Substitutions in an antibody Fv directed at a DUF4258 protein

The target was a DUF4258 domain-containing protein from the Parcubacteria group, and the sequence used may represent a single domain.

Target sequence: MQKKNPLFPQKPALKWTMHVKGKMRFYGLSESRVKRVIAHPERAEAGIAPKTTAVMQPITKKGKITQEIWVMYQDKKTQRTIITAWRYPGKSPVRETIPIPGNIRDELQREGYLT

Starting Fv: VH: QVQLVQSGAEVKKPGSSVKVSCKASGYDFSNSVVHWVRQAPGQGLEWIGYIDTESGDAEYNQKFKDKATITADESTNTAYMELSSLRSEDTAVYYCARGRGGLLYWGQGTLVTVSS VL: DIQMTQSPSTLSASVGDRVTITCSASSSISDVHWYQQKPGKAPKLLIYTTSYLASGVPARFSGSGSGTEFTLTISSLQPDDFATYYCHQLYSSPPTFGQGTKVEVK

Here is the predicted structure of the unmutated complex.
Amino acid sequence: MQKKNPLFPQKPALKWTMHVKGKMRFYGLSESRVKRVIAHPERAEAGIAPKTTAVMQPITKKGKITQEIWVMYQDKKTQRTIITAWRYPGKSPVRETIPIPGNIRDELQREGYLT
Amino acid sequence: QVQLVQSGAEVKKPGSSVKVSCKASGYDFSNSVVHWVRQAPGQGLEWIGYIDTESGDAEYNQKFKDKATITADESTNTAYMELSSLRSEDTAVYYCARGRGGLLYWGQGTLVTVSS
Amino acid sequence: DIQMTQSPSTLSASVGDRVTITCSASSSISDVHWYQQKPGKAPKLLIYTTSYLASGVPARFSGSGSGTEFTLTISSLQPDDFATYYCHQLYSSPPTFGQGTKVEVK
């Protein structure tokens, strides 16, 4: 059994919601890609639900941002629940709200993630 | 321009195997997934599985878990699907598709015919 | 597995007709995607996420629905629209297609 080095904090256990797995199939996002966005975000914002975080990595081609990959998750002690993910075309404006698609907001409301 | 070009039609005997290739161009192969879908003659579409082309992790429809093996080669931008223990019921057109915003880009299909 | 059931299986129509195809899921799903397929060709994505047109798809195509009931509508059928249409869910594993609806000349 490999012991943890106390100088390197443990990663939270990941829980993949049914919603995010469906979105990953739709958008063509692997678990490793989603983990990469979470580990190395260019932007980190409050999510649209209580105690959630939304993070982003851009996709750049020839020095231009052509899309952004967004992931929304919630941490509870040792568990990270990955709630949803999407691709945004181009570069989103920096503002108070994240560029979550309306259909995803409606789906999260229906599934009880927003209250 | 995104393209998925599949290997040519195959005629196989029962009990043999076949490996269908799907060569991708016009996009970052390593940052995507490739789906495999089949269509028997006169029938509808049936999902087989997909592969994360970066990690090599695959997810399968349970129906095909012991029939199909999906792999990818990043160095050649090519996904593969091997079908084993072929039976006449495996006669179908097999498609690869890039999973980005649904199944937006499809290969041309590969007819695999299994007959004695 | 979530079964996707389309109605009707075959539909005879004339150019200019309004065409409606229904897709029912055996349990609630987030959304559906619609594909058009012509003989000898790969399927082509028409509508993603229930109601959004794929790039290059004419505005006469539309989609709606939620939960277990979804529809594809062609407002004024054109000669290019005679084809087979499939609904598809990516919400639950395994992803599943409807059995298809063939739209043919009346």
């Amino acid at each position: 059994m490999q012991k943890k080095n106390p100088l390197f904090p443990q990663k939270p256990a990941l829980k993949w919601t049914m919603h995010v797995k469906g979105k990953m199939r739709f958008y063509g996002l692997s678990e490793s890609r989603v983990k990469r966005v979470i580990a190395h975000p260019e932007r980190a914002e409050a999510g649209i639900a209580p105690k959630t975080t939304a993070v982003m990595q851009p996709i750049t081609k020839k020095g231009k941002i052509t899309q952004e990959i967004w992931v929304m998750y919630q941490d509870k002690k040792t568990q990270r629940t990955i709630i949803t993910a999407w691709r945004y075309p181009g570069k989103s404006p920096v503002r108070e709200t994240i560029p979550i698609p309306g259909n995803i907001r409606d789906e999260l409301q229906r599934e009880g993630y927003l209250t | 321009q995104v393209q998925l070009v599949q290997s040519g039609a195959e005629v196989k005997k029962p009990g043999s195997s076949v490996k269908v290739s799907c060569k991708a161009s016009g996009y970052d192969f390593s940052n995507s997934v490739v789906h495999w879908v089949r269509q028997a003659p006169g029938q509808g579409l049936e999902w087989i599985g997909y592969i994360d082309t970066e990690s090599g992790d695959a997810e399968y429809n349970q129906k095909f878990k012991d029939k199909a093996t999906i792999t990818a080669d990043e160095s050649t931008n090519t996904a593969y699907m091997e079908l084993s223990s072929l039976r006449s019921e495996d006669t179908a057109v097999y498609y690869c598709a890039r999973g980005r915003g649904g199944l937006l880009y499809w290969g041309q299909g590969t007819l695999v015919t299994v007959s004695s | 597995d979530i079964q996707m059931t389309q109605s009707p299986s075959t539909l005879s129509a004339s150019v200019g007709d309004r065409v409606t195809i229904t897709c029912s899921a055996s349990s609630s799903i987030s959304d559906v995607h619609w594909y058009q397929q012509k003989p000898g060709k790969a399927p082509k994505l028409l509508i993603y996420t229930t109601s959004y047109l794929a790039s290059g798809v004419p505005a006469r195509f539309s989609g709606s629905g939620s939960g277990t009931e979804f529809t594809l509508t062609i407002s004024s059928l054109q000669p290019d629209d005679f084809a087979t249409y499939y609904c598809h869910q990516l919400y639950s594993s395994p992803p599943t297609f409807g059995q298809g609806t063939k739209v043919e000349v009346k």

The site was largely helical, with contributions from a loop and neighboring strands. It combined basic side chains (Lys23, Arg25, Arg33, Arg36 and Arg87) with the aromatic ring of Phe26, the exposed backbone of Gly28 and an acidic flank at Glu107. Antibody residues are marked VH or VL and numbered sequentially along each chain; unmarked residues belong to the target.

All structures were computed, and every statement about binding is a prediction drawn from a modeled interface, not a measurement. Each candidate was compared with the parent, the best design up to that point.

1. The candidate carrying VH V33L/VL L90V ranked far worse than the starting Fv, which remained the parent. VH Val33 in CDR-H1 had rested against Gly28, while VL Leu90 in CDR-L3 had packed against Arg25 and Phe26 and hydrogen-bonded to Arg25 through its backbone. The candidate could not be placed reliably on the target. Lengthening one side chain and shortening the other may have spoiled a close fit, but their separate effects could not be distinguished.

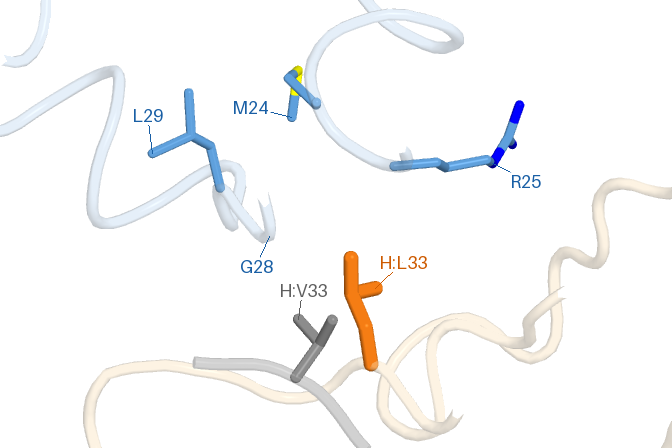
VH V33L is shown near Arg25, Gly28 and Leu29, with the old side chain in gray, the new one in orange and target residues in blue. Throughout, dashed lines are the polar contacts of just the one model drawn; a bond that most other predictions lack is treated as absent in the text.

2. VH G101W, in CDR-H3, was predicted to bind far more weakly and was discarded. The glycine had formed a main-chain hydrogen bond with Phe26, and with tryptophan the model found no convincing binding position. Such a bond requires the two backbones to approach closely, which probably left no room for an indole ring.

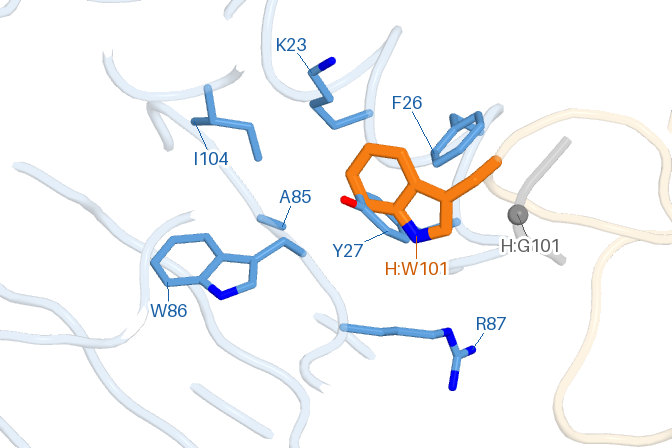
VH G101W is overlaid on the parent's pose, near Phe26, Tyr27, Trp86 and Arg87.

3. With VH R100S, predicted binding was improved, and this candidate became the parent. The CDR-H3 arginine had lain against Arg87, bringing positive charges together, whereas serine hydrogen-bonded to it. Replacing repulsion with a polar contact was the likely benefit. Elsewhere, VH Asn31 gained contacts with Ile59 and Arg87, and VL Thr49 gained a hydrogen bond to Asn103, while VH Tyr50 left Arg25 and VL Ser30 left Glu107.

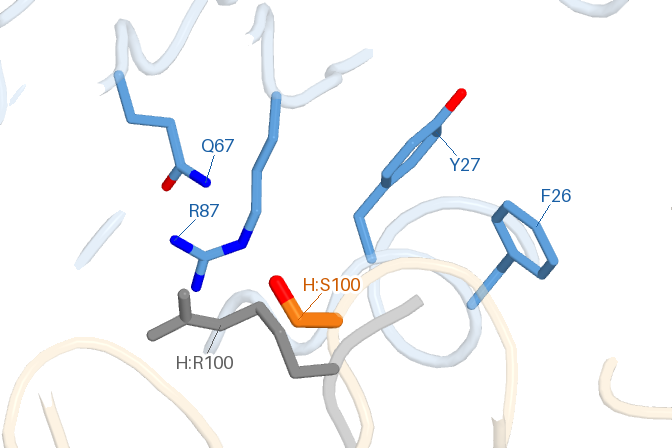
VH R100S is shown with Phe26, Tyr27, Gln67 and Arg87.

4. VH V33I ranked worse, so valine was kept. Both side chains packed against Gly28, and the contacts alone did not account for the difference. Because glycine has no side chain, its partner sits directly on the backbone, where even one added carbon may have been hard to accommodate.

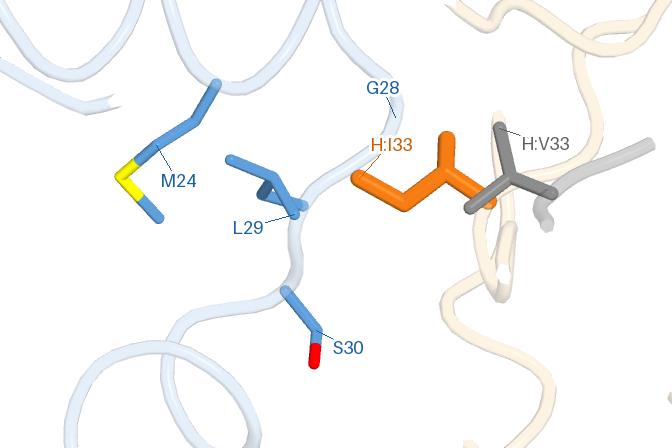
VH V33I is shown beside Met24, Gly28, Leu29 and Ser30.

5. By the model, VL P95Q was much less likely to bind, and it was dropped. Proline and glutamine each only grazed Arg25, so no lost contact explained the result. Proline restricts the backbone and may have held CDR-L3 in the shape that presented VL Leu90 and VL Tyr91 to the target.

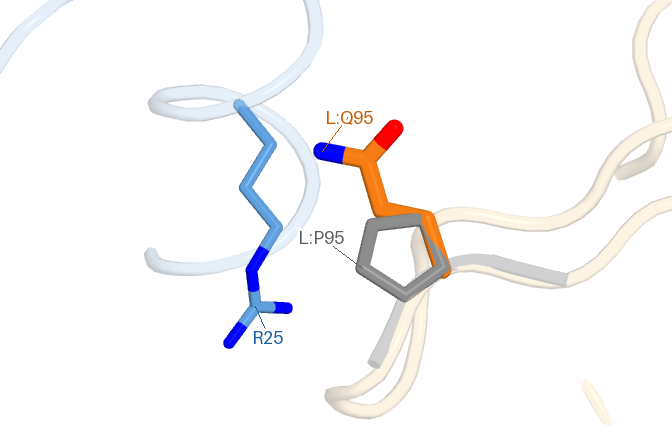
VL P95Q is shown next to Arg25.

6. VH E54D left predicted binding essentially unchanged, and the parent stood. In CDR-H2, glutamate had formed salt bridges with Arg33 and Arg36; aspartate kept both and also packed against Arg33. The long, flexible arginines could apparently reach a carboxylate on either length of side chain.

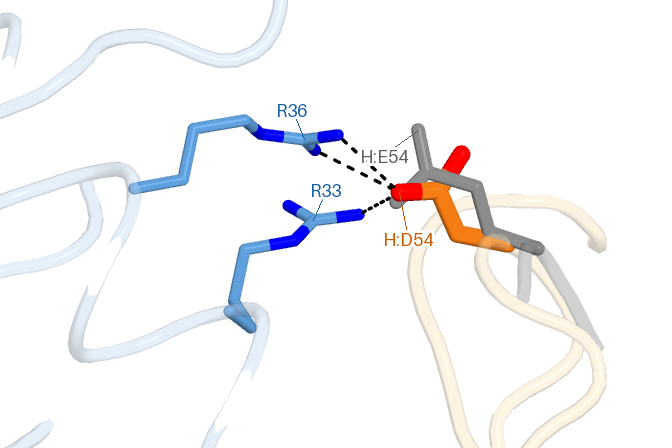
VH E54D is shown with Arg33 and Arg36.

7. The VL Y52N candidate ranked far worse and was not retained. The CDR-L2 tyrosine had packed against Gly102 and Asn103 and hydrogen-bonded to Asp106 and the Gly102 backbone. Asparagine made no lasting contact with the target, probably because it was too short. The bond from VL Thr49 to Asn103 and the packing of VL Tyr91 on His19 also disappeared, although VH Tyr50 returned to Arg25.

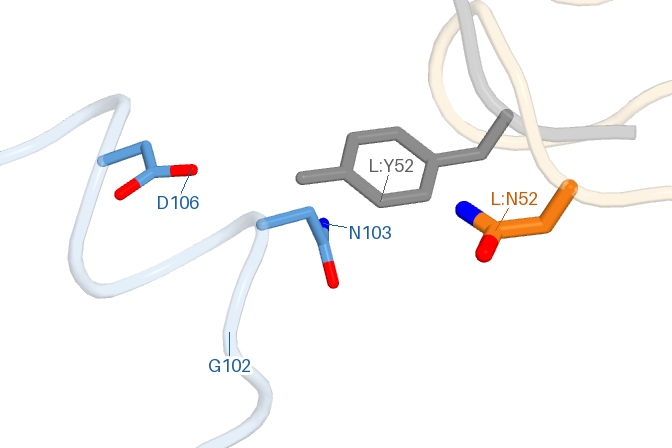
VL Y52N is shown with Gly102, Asn103 and Asp106.

8. Predicted binding was sharply reduced by VH E59V, and the glutamate stayed. This CDR-H2 residue had formed a salt bridge with Arg25, and the valine candidate yielded no dependable model of the complex. A short hydrocarbon side chain cannot balance arginine's charge, which suggested that the ion pair helped anchor the Fv.

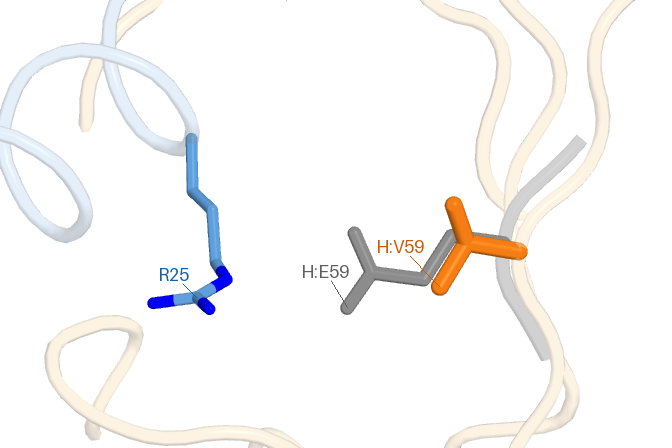
VH E59V is superimposed on the parent's pose, beside Arg25.

9. VL Y52W was predicted to bind more weakly, leaving the parent in place. Tryptophan preserved the packing against Gly102 and Asn103 but made neither of tyrosine's hydrogen bonds, and VL Tyr91 again lost His19. Together with the larger loss for asparagine, this suggested that an aromatic ring supplied part of the benefit and tyrosine's hydroxyl supplied more.

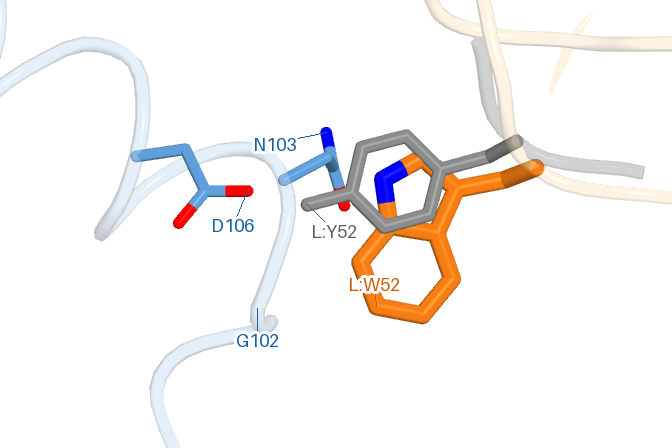
VL Y52W is shown with Gly102, Asn103 and Asp106.

10. VH A58T ranked better and was carried forward alongside VH R100S. Neither alanine nor threonine at this CDR-H2 position made steady contact with the target, but the adjacent VH Asp57 gained a hydrogen bond to Ser32. The effect was probably indirect, with the branched threonine favoring a backbone shape that positioned its neighbor.

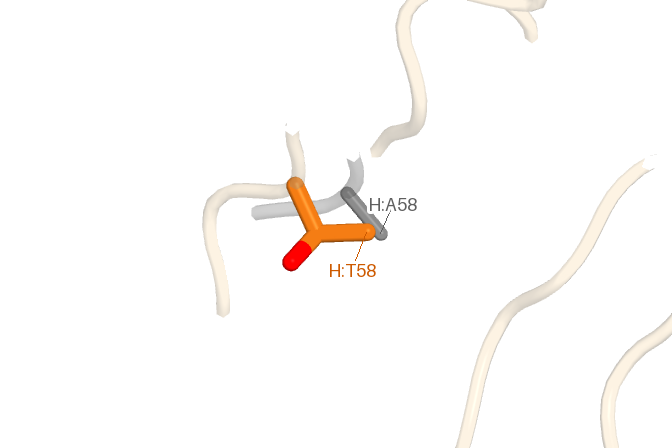
VH A58T is shown with no target residue close enough to be drawn.

11. The model rated VH N31L, in CDR-H1, much less likely to bind, so asparagine was retained. Leucine reproduced both the packing against Ile59 and the backbone hydrogen bond to Arg87, leaving the loss unexplained by contacts. One possibility was that a polar amide suited the nearby arginines and Gln67 better than a hydrophobic group did.

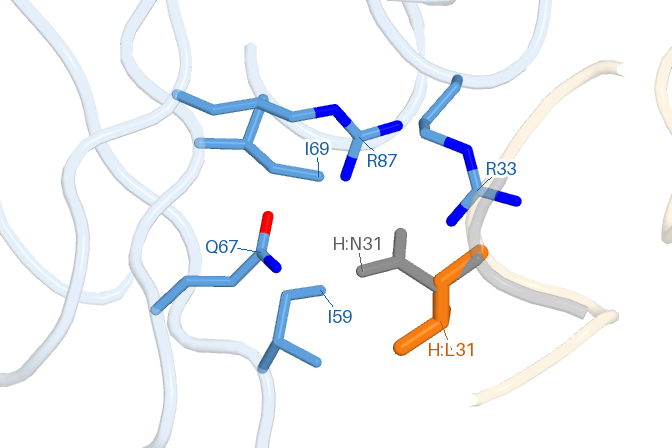
VH N31L is shown among Arg33, Ile59, Gln67, Ile69 and Arg87.

12. VH G99P was predicted to bind far more weakly and was set aside. Glycine had joined the CDR-H3 backbone to that of Gly28 through a hydrogen bond, whereas proline only brushed the stretch from Arg25 to Gly28. Proline lacks an amide hydrogen and adopts few of glycine's conformations, either of which could have broken the pairing. Contacts from VH Ser30 to Arg33 and VL Tyr48 to Asn103 were lost too, as was the bond from VL Tyr52 to the Gly102 backbone.

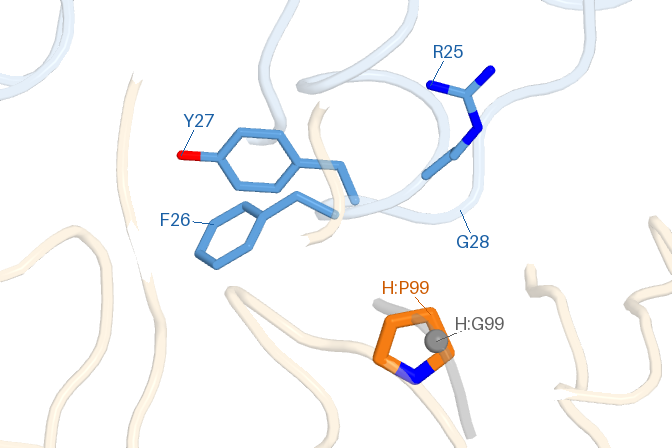
VH G99P is shown alongside Arg25, Phe26, Tyr27 and Gly28.

13. The VH F29S/VL S30D candidate was predicted to bind more tightly and became the parent. In CDR-H1, VH Phe29 had made no steady target contact, and serine only skimmed Lys61. In CDR-L1, VL Ser30 had made a backbone hydrogen bond to Arg110; aspartate instead formed a salt bridge with Lys23, although it also lay against the like-charged Glu107. The CDR-H1 contacts rearranged, with VH Ser30 taking over Ile59 and Arg87 from VH Asn31, which now packed on Gly28. VH Glu54 lost its bridge to Arg33. Both the new ion pair and this rearrangement may have helped, but neither substitution was tested alone.

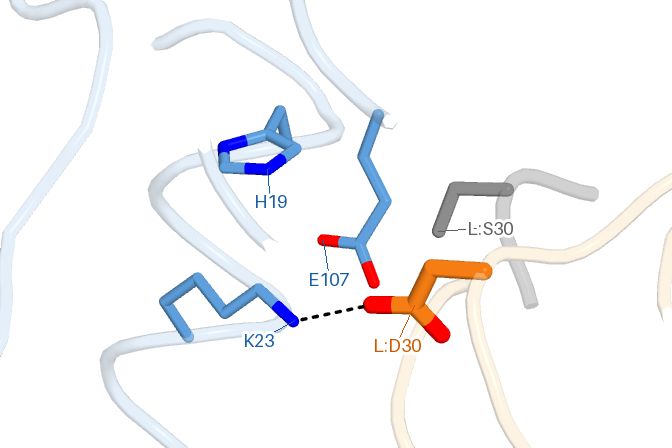
VL S30D is shown with His19, Lys23 and Glu107.

14. VL L90S ranked far worse, and leucine was kept. Serine lost the packing against Arg25 and Phe26 and the backbone bond to Arg25, making only glancing contact with these residues and Gly22. The Fv shifted on the target: VH Ser30 traded Ile59 and Arg87 for Gln67, VH Asn31 moved from Gly28 to Arg87, and VH Tyr50 met Gly28. Leucine's nonpolar bulk therefore seemed to help fix the orientation of the whole Fv.

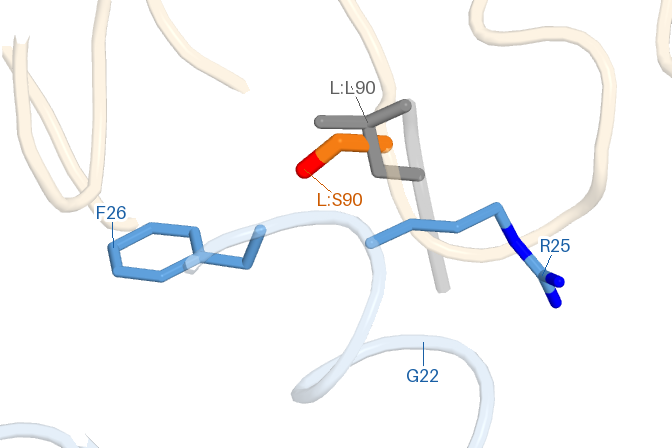
VL L90S is shown with Gly22, Arg25 and Phe26.

15. Predicted binding was reduced with VH S100P, which was not adopted. In this parent the serine packed against Arg87, whereas proline made only slight contact with Phe26. VH Asn31 also lost Gly28, and VH Asp57 lost its hydrogen bond to the Glu31 backbone. Removing arginine's charge was apparently not the only requirement here, since a small polar residue fared better than a rigid ring.

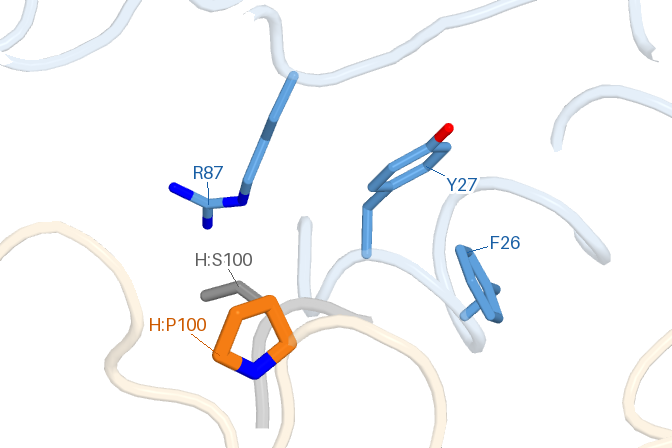
VH S100P is shown with Phe26, Tyr27 and Arg87.

The best design overall was candidate 13, which carried VH F29S/A58T/R100S and VL S30D. It ranked far better than the starting Fv, and its interface was modeled with confidence.

Final Fv: VH: QVQLVQSGAEVKKPGSSVKVSCKASGYDSSNSVVHWVRQAPGQGLEWIGYIDTESGDTEYNQKFKDKATITADESTNTAYMELSSLRSEDTAVYYCARGSGGLLYWGQGTLVTVSS VL: DIQMTQSPSTLSASVGDRVTITCSASSSIDDVHWYQQKPGKAPKLLIYTTSYLASGVPARFSGSGSGTEFTLTISSLQPDDFATYYCHQLYSSPPTFGQGTKVEVK

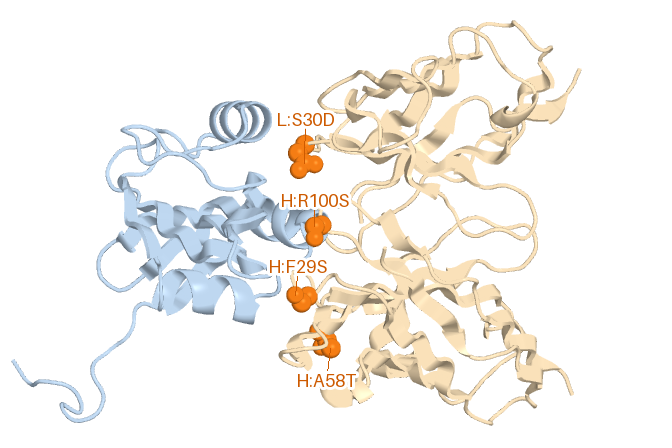
The whole final complex is shown with the target in pale blue, the Fv in pale orange and the side chains that differ from the start as orange spheres.

The predictions favored a binder that fitted closely around Arg25, Phe26 and Gly28. Glycines at VH 99, 101 and 102 let CDR-H3 approach the target backbone, and VH Val33 suited the space over Gly28. VL Leu90 packed against Arg25 and Phe26, supported by VL His33, VL Tyr48 and VL Tyr91. Around this center, acidic side chains met the basic ones: VH Glu59 at Arg25, glutamate or aspartate at VH 54 near Arg36, and VL Asp30 and VL Asp31 at Lys23. Arg87 was best matched by a small, neutral, polar residue at VH 100.

The model also preferred VH Asn31, VH Thr58, VL Tyr52 and VL Pro95 to the alternatives tried, although the threonine and tyrosine were not among the final design's direct contacts. It disfavored positive charge beside Arg87, bulk at VH 101 or extra length at VH 33, proline at VH 99 or 100, a small polar residue at VL 90, and loss of the acid facing Arg25.